Interviewer: A phenylalanine sits in a loop beside the strands and helices that form this site on an HK97 gp10 family phage protein from Sphingobacterium.

The target is: MQELRDLIEKLTKLRDELPAEAERIAGAMASNHKAYIVSRIQAEGIPGKQYSDKGVPAYFYSNDNYSNAYARLDGAGFDRMIKQKKKKKELVSWKDVREANGRQTNHVDFTFSGRTFQNLNVVSIETSGFVAKAYLGAPEPELANRLSYGFQMYGDFLSPNEEEKKLLNTVAKEMTDKLFEKYKI

The starting minibinder, 63 residues long, is: SYFEISFGDEGKDLATFLGKKFKGQKSIREAFKILKEMSKKGELDKQEKEVLEFMTAAFSRLQ

Predicted structure:
């Protein structure tokens, strides 16, 4: 009788904490997945995708509409490349831009600004009963537009692959085990 | 531009994990049986009813 009462008290506390714990677990899974996305895309790229090698006129990269963005991404090598492309009347591709800035060009990634993935974050968490949903996105509109453009051009690169799903499930399992341990159940 | 990660009923991880934890513990299984018998007799207080509902939800995910 006292052992049953003690267990009922523990289960009451566990039940009362579950909505908050589900929120914490969903947030932790989202945060870990942000790191998995960054690591995967930087190392492996988006499967079957490469940066465009289609050229545009060099003035596209050197007019006032783009000069500030490329000033932050460039060095003397970028300016030299643009000048030479203009002189030779050659088109400039995205691959040319990334090469001039010393970035890899073998596969698609989102590291060219260095800031895109810093702004990828958990933007909201919704809970209902035993369910919590965490949403990853870019809260800053300029960087959200960059992610949306990448999604439109290269498809859904944010969704977890099978290996990442297993890692995320491990996060959830470990946090749930700790919750049971907390209440000695 | 946004994507969701679900934990819980639609993902089945939390409910399934709770059910496995409860099923694996004799004390919880016996408490569940006792509370169900007390419920049939109308002998549960408010807290006991709430715990029984919680346990029923967790165990039902395994059926």
């Amino acid at each position: 009788m006292q052992e049953l009462r003690d267990l009922i008290e523990k289960l009451t506390k566990l039940r009362d904490e579950l909505p908050a714990e589900a929120e914490r677990i969903a947030g932790a899974m989202a945060s870990n997945h942000k790191a998995y996305i960054v690591s995967r895309i930087q190392a492996e790229g988006i499967p079957g995708k490469q940066y465009s090698d289609k050229g545009v006129p060099a003035y596209f990269y050197s007019n006032d509409n783009y000069s500030n963005a490329y000033a932050r991404l460039d060095g003397a090598g970028f300016d030299r490349m643009i000048k030479q492309k203009k002189k030779k009347k050659e088109l400039v591709s995205w691959k040319d831009v990334r090469e001039a800035n010393g970035r890899q060009t073998n596969h698609v990634d989102f590291t060219f600004s260095g800031r895109t993935f810093q702004n990828l974050n958990v933007v909201s968490i919704e809970t209902s009963g035993f369910v919590a949903k965490a949403y990853l996105g870019a809260p800053e509109p300029e960087l959200a537009n960059r992610l949306s453009y990448g999604f439109q051009m290269y498809g859904d690169f944010l969704s977890p692959n099978e290996e990442e799903k297993k890692l995320l499930n491990t996060v959830a399992k470990e946090m749930t085990d700790k919750l049971f341990e907390k209440y000695k159940i | 531009s946004y994507f969701e990660i679900s934990f819980g009923d639609e993902g089945k991880d939390l409910a399934t994990f709770l059910g496995k934890k409860f099923k694996g513990q004799k004390s919880i299984r016996e408490a569940f049986k006792i509370l169900k018998e007390m419920s049939k007799k109308g002998e549960l207080d408010k807290q006991e009813k709430e715990v029984l509902e919680f346990m029923t939800a967790a165990f039902s995910r395994l059926q």

How do they meet?

Designer: The binder pairs a strand with the target's sheet and lays its helices against a largely hydrophobic surface. All structures and outcomes here come from computation, not experiment.

Interviewer: Imagine a variant differing only by F54W. How does its affinity compare?

Designer: Its predicted affinity is lower. In the binder's third helix, Phe54 rests against target Leu14, Arg15, Leu18 and Phe130. Tryptophan keeps these and adds Leu11, but its larger ring may fit less comfortably. Phenylalanine stays.

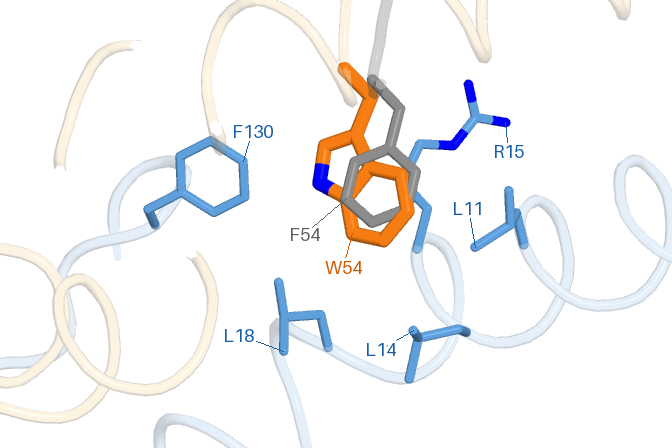
F54W beside target Leu14, Arg15 and Phe130, with the old side chain gray, the new orange and target residues blue. Throughout, dashed lines are the polar contacts of just the one model drawn; the discussion ignores those that don't recur across predictions.

Interviewer: With M55I, is binding tightened or loosened?

Designer: Neither, by the prediction. Both side chains reach target Leu11 from the third helix, so branching seems tolerated. Ties like this leave the working design unchanged.

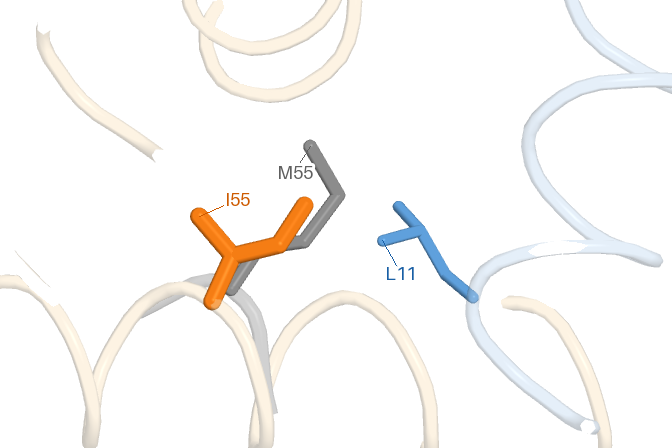
M55I beside target Leu11.

Interviewer: Is F17L bad news for binding?

Designer: Neither good nor bad, as modelled. This first-helix position trades target Lys173 and Thr176 for Ala172, apparently an even exchange.

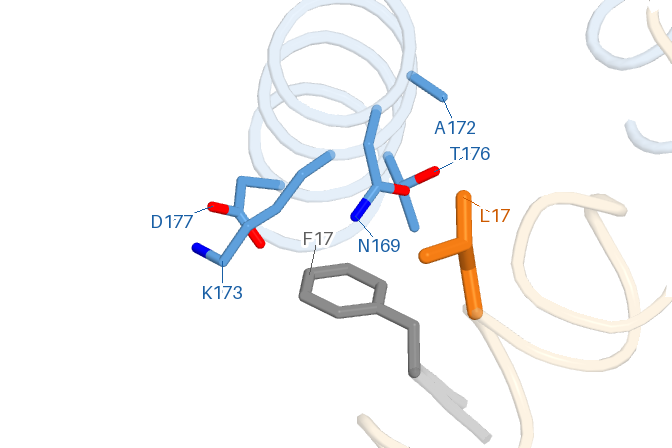
F17L near target Ala172, Lys173 and Thr176.

Interviewer: Does Q25W make a weaker binder?

Designer: Just an equivalent one, in the prediction. The binder's loop glutamine hydrogen-bonds to the backbone of target Ile185. Tryptophan finds no lasting partner, and the binder shifts, making contacts elsewhere that may compensate.

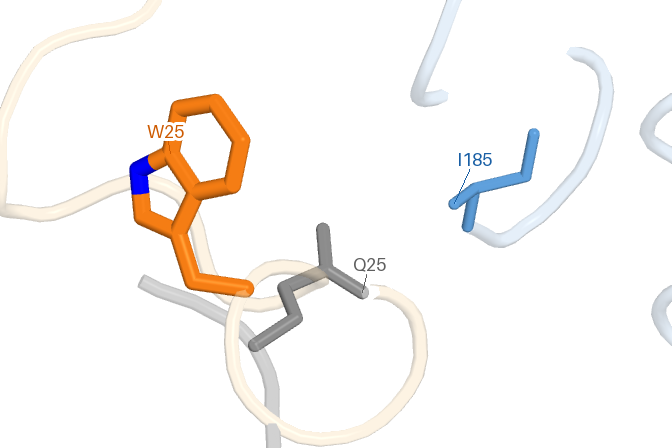
Q25W near target Ile185.

Interviewer: Does E4L enhance binding?

Designer: No, computed binding is unaltered. This strand position loses its salt bridge to target Lys133, keeps Tyr135 and gains Val123. Hydrophobic contact may replace the charge pair.

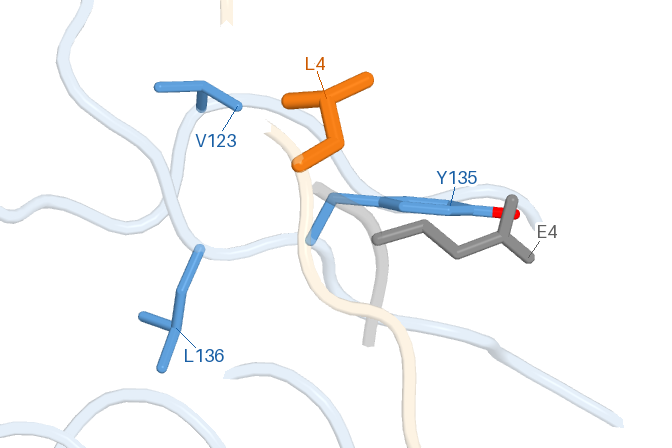
E4L beside target Val123 and Tyr135.

Interviewer: Is binding better after F3Y with A31L?

Designer: It is predicted to be unchanged. Binder position 3, on the strand, gives up target His33, Ile37, Leu136 and Leu158 for Phe151. In the second helix, Leu31 reaches target Leu7 and Ile8, where alanine hardly made contact. Gains and losses could be cancelling.

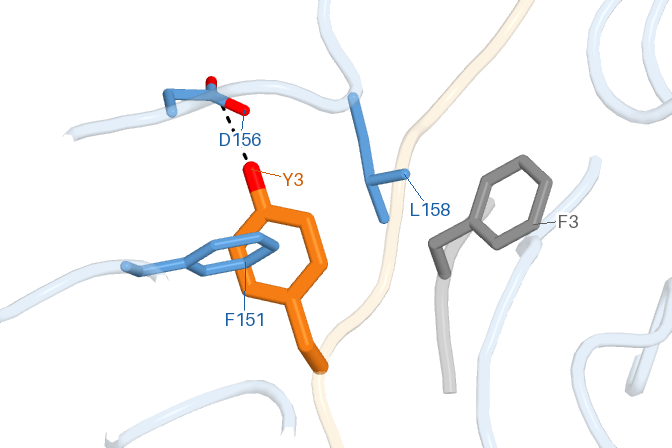
F3Y near target Phe151 and Leu158.

Interviewer: Suppose only E4W and S6D differ. How does affinity compare?

Designer: Expected affinity is comparable. Binder Trp4 lies against target Val123 and Tyr135, while Asp6, farther along the strand, takes over the salt bridge to target Lys133.

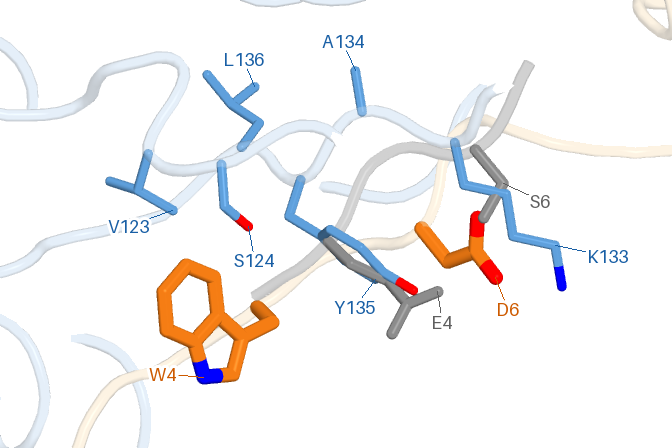
E4W and S6D near target Val123, Lys133 and Tyr135.

Interviewer: Do I5E and V51L together tighten or loosen binding?

Designer: They loosen it in the model, so both are dropped. The binder's strand residue Ile5 touches target Ala30 and His33, whereas glutamate sits by Leu136 and Leu158, near the like charge of Asp156. In the third helix, position 51 trades target Thr12 for Ile8, and binder Gln47 loses its hydrogen bonds to target Glu9 and Thr12. Either substitution could be responsible.

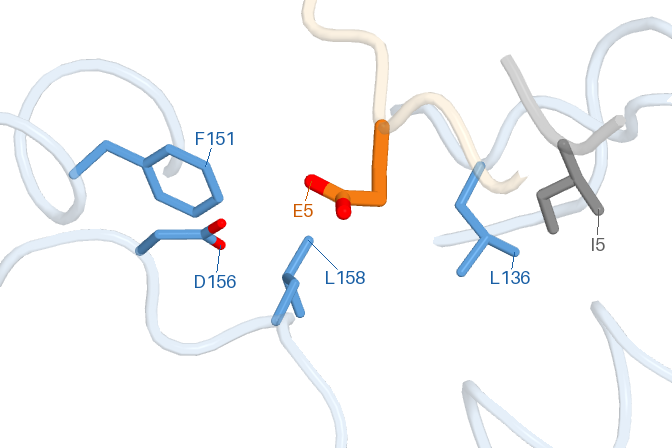
I5E near target Leu136, Asp156 and Leu158.

Interviewer: Are S1T and D13H bad news?

Designer: Neither good nor bad for predicted binding. The binder's first residue only grazes the target either way. Its loop residue His13 gains a hydrogen bond to target Asn169 and contact with Ala172, without evident benefit.

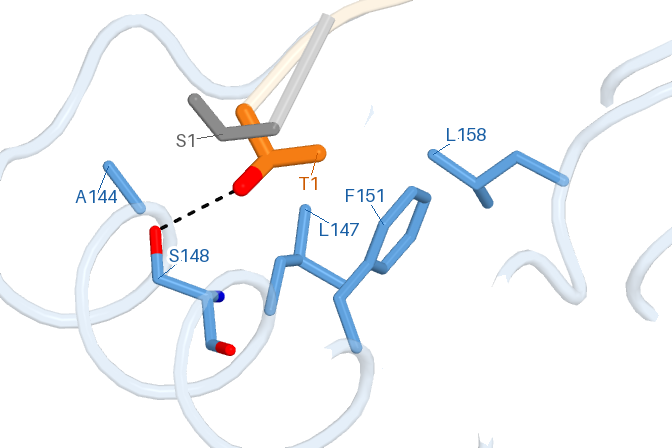
S1T near target Ala144, Leu147 and Ser148.

Interviewer: Do Y2I and F17W weaken the binder?

Designer: No, it is computed to be equivalent. Binder position 2, just before the strand, moves from target Val123 and Gly137 to Tyr135. Position 17 keeps target Lys173 and exchanges Thr176 for Ala172.

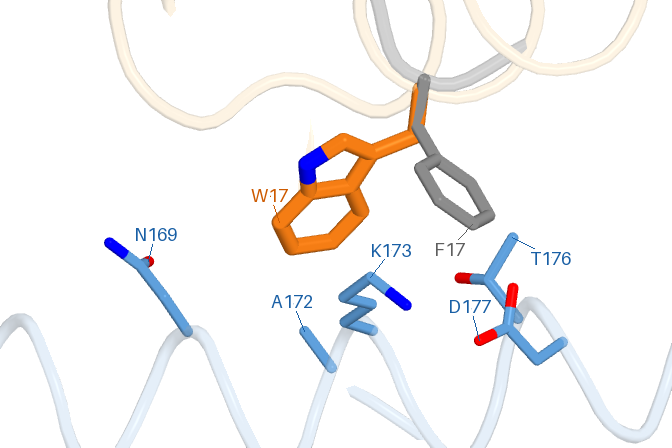
F17W near target Ala172, Lys173 and Thr176.

Interviewer: Does the I5M variant enhance binding?

Designer: No, modelled binding holds level. Methionine leaves target Ala30 and His33 for Leu158 and Ser159, and its backbone hydrogen bond moves from Ala134 to Leu136. The strand seems able to pair in more than one register.

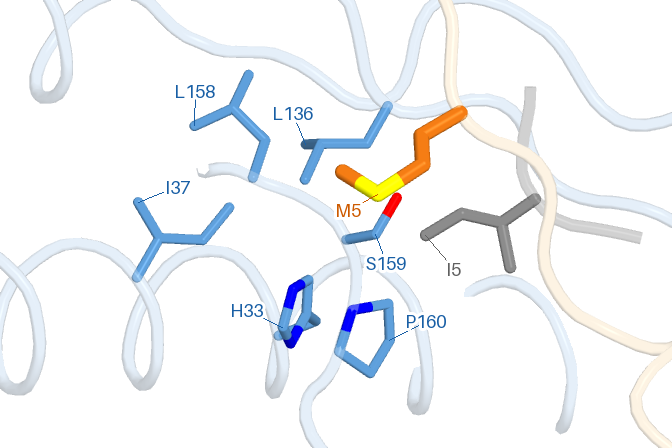
I5M near target Leu136, Leu158 and Ser159.

Interviewer: Is binding better after K12F with A31L, or not?

Designer: Better, the prediction says, and both enter the working design. The binder's loop residue Lys12 has no stable partner. Phe12 settles against target Ile25, Ala26, Met29 and Ala172, a nonpolar patch suited to its ring, and its backbone bonds to Ala132. Binder Leu31 meets target Leu4, Leu7 and Ile8. The earlier tie involving A31L hints that Phe12 matters more, but this variant cannot separate them.

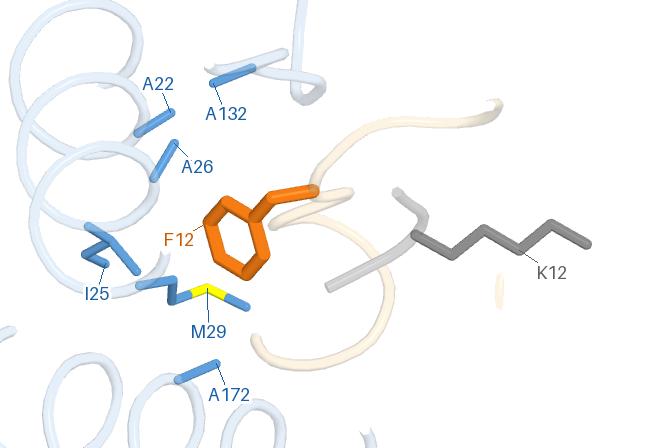
K12F near target Ile25, Met29, Ala132 and Ala172.

Interviewer: Picture that design with just F12L. How does affinity compare?

Designer: It is predicted to be roughly unchanged. Leucine loses target Ala172 but keeps Ile25, Ala26, Met29 and the backbone bond, suggesting that the patch needs no aromatic ring. Phenylalanine stays.

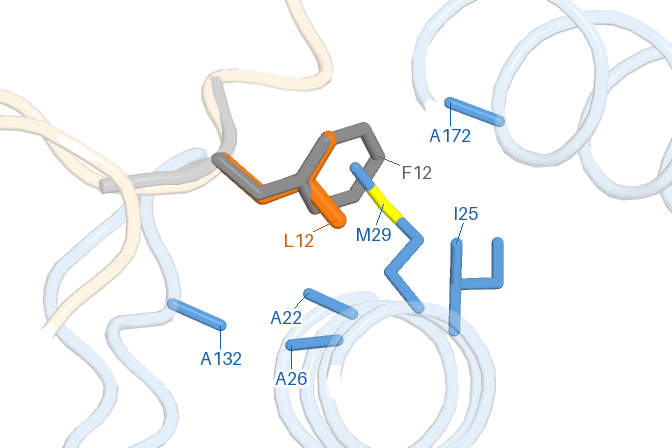
F12L near target Ile25, Ala26 and Met29.

Interviewer: With L18V, is binding tightened or loosened?

Designer: Tightened, going by the model, and valine joins the working design. This first-helix position keeps target Phe180 and exchanges Phe130 for the target's own Leu18. Binder Leu14 also gains target Glu21 and Ile25, so the shorter side chain may let the helix seat more closely.

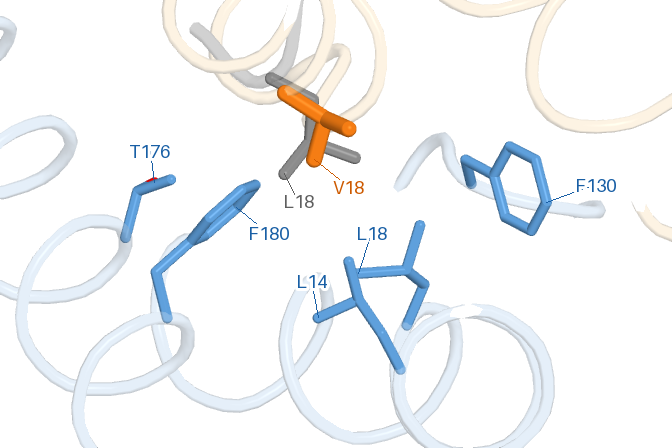
L18V near target Leu18, Phe130 and Phe180.

Interviewer: Is D13V bad news for binding?

Designer: Yes, predicted binding is far worse, so aspartate stays. The binder's loop residue Asp13 touches target Val131, while valine holds no contact. The binder shifts, and its Phe3 loses a backbone bond to target Ala138. Histidine was tolerated here in an earlier design, so valine's branched, nonpolar side chain may disturb the loop. The lost Val131 contact alone hardly explains so large a drop.

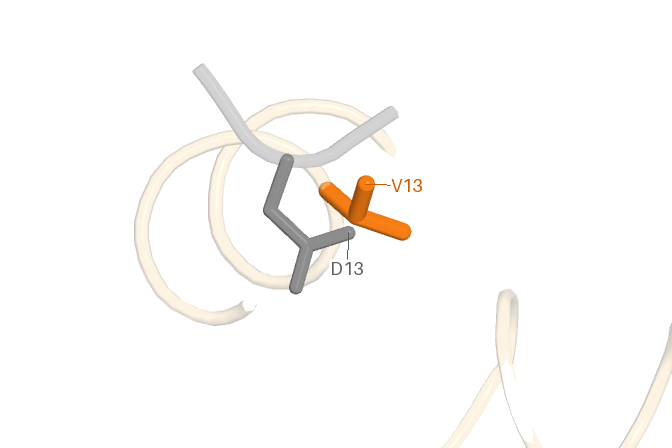
D13V, with no target residue near enough to draw.

Interviewer: Do F3Y and F12K make a weaker binder?

Designer: Yes, weaker as modelled, and neither is kept. Lys12 abandons the target's nonpolar patch and the bond to Ala132. Binder Tyr3 keeps target Phe151 and Leu158 but loses Ala144, Leu147 and Ser148, and its backbone bond moves from Ala138 to Leu136. Either loss could matter.

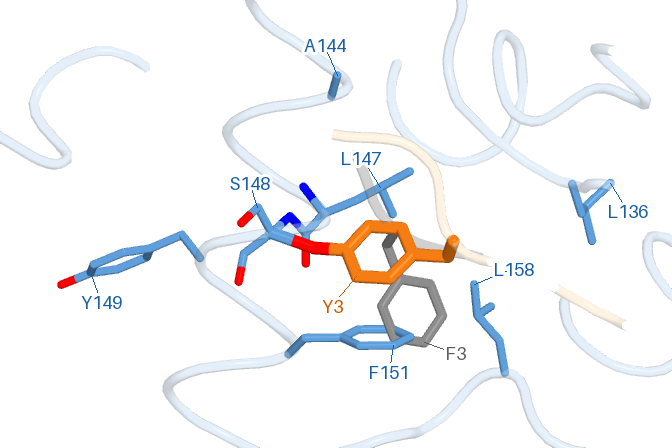
F3Y near target Leu136, Phe151 and Leu158.

Interviewer: Does I5Y with F7W enhance binding?

Designer: No, expected binding is unaltered. Binder Tyr5 keeps target Phe151 and Leu158, adding hydrogen bonds to Asp156 and Ser159. In the following loop, Trp7 keeps most of phenylalanine's contacts, trading target Ala134 for Pro160. The new bonds may merely replace bonds to water.

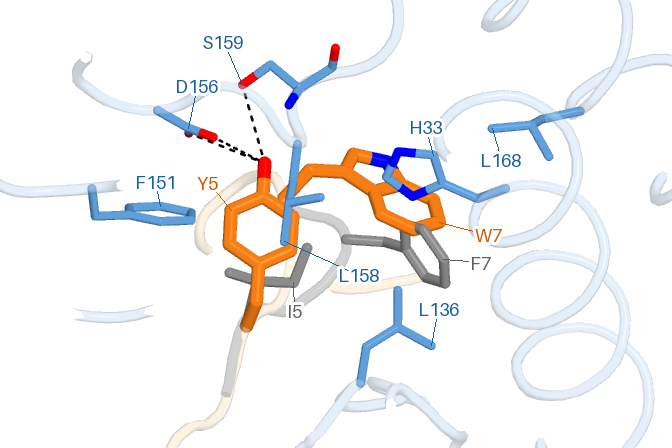
I5Y and F7W near target His33, Phe151, Asp156 and Ser159.

Interviewer: Is binding better after F3Y alone?

Designer: Unchanged, by the prediction. Tyrosine retains target Leu147, Phe151 and Leu158, though it loses Ala144, Ser148 and the bond to Ala138. That points to F12K as the main liability when the two are combined.

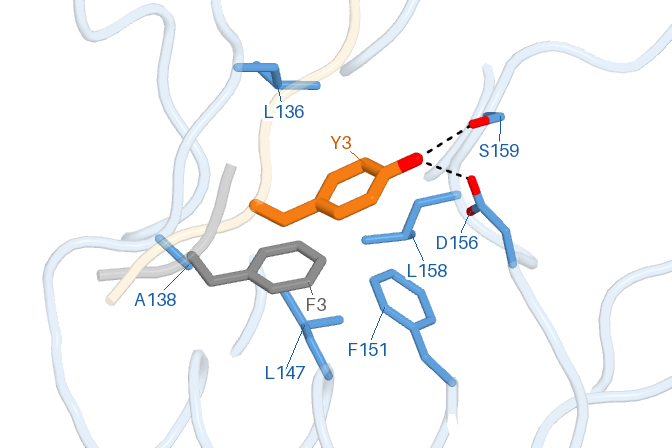
F3Y near target Leu147, Phe151 and Leu158.

Interviewer: Which design comes out best?

Designer: The one carrying K12F, L18V and A31L. It is predicted to bind far better than the start, with a confidently modelled interface.

Its sequence is: SYFEISFGDEGFDLATFVGKKFKGQKSIRELFKILKEMSKKGELDKQEKEVLEFMTAAFSRLQ

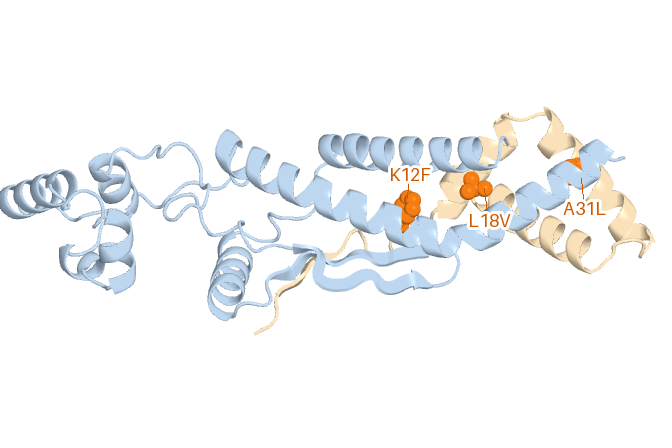
The final complex, with the target pale blue, the binder pale orange and the K12F, L18V and A31L side chains as orange spheres.

Interviewer: What does this target want from a binder?

Designer: The predictions favor a paired strand with hydrophobic side chains at binder positions 3 and 5, facing target Phe151 and Leu158, followed by an aromatic at 7. At position 12 they favor phenylalanine or leucine against target Ile25 and Met29.

In the binder's helices, they prefer valine to leucine at 18, beside target Phe180, and phenylalanine to tryptophan at 54, beside target Phe130. Binder Phe22, Leu31, Val51 and Met55 cover the target's leucine-rich first helix, with hydrogen bonds from binder Gln47 alongside.

They disfavor lysine at 12, valine at 13 especially, and glutamate at 5 combined with leucine at 51. Extra bulk or hydrogen bonds where contact already exists tend to bring no predicted gain.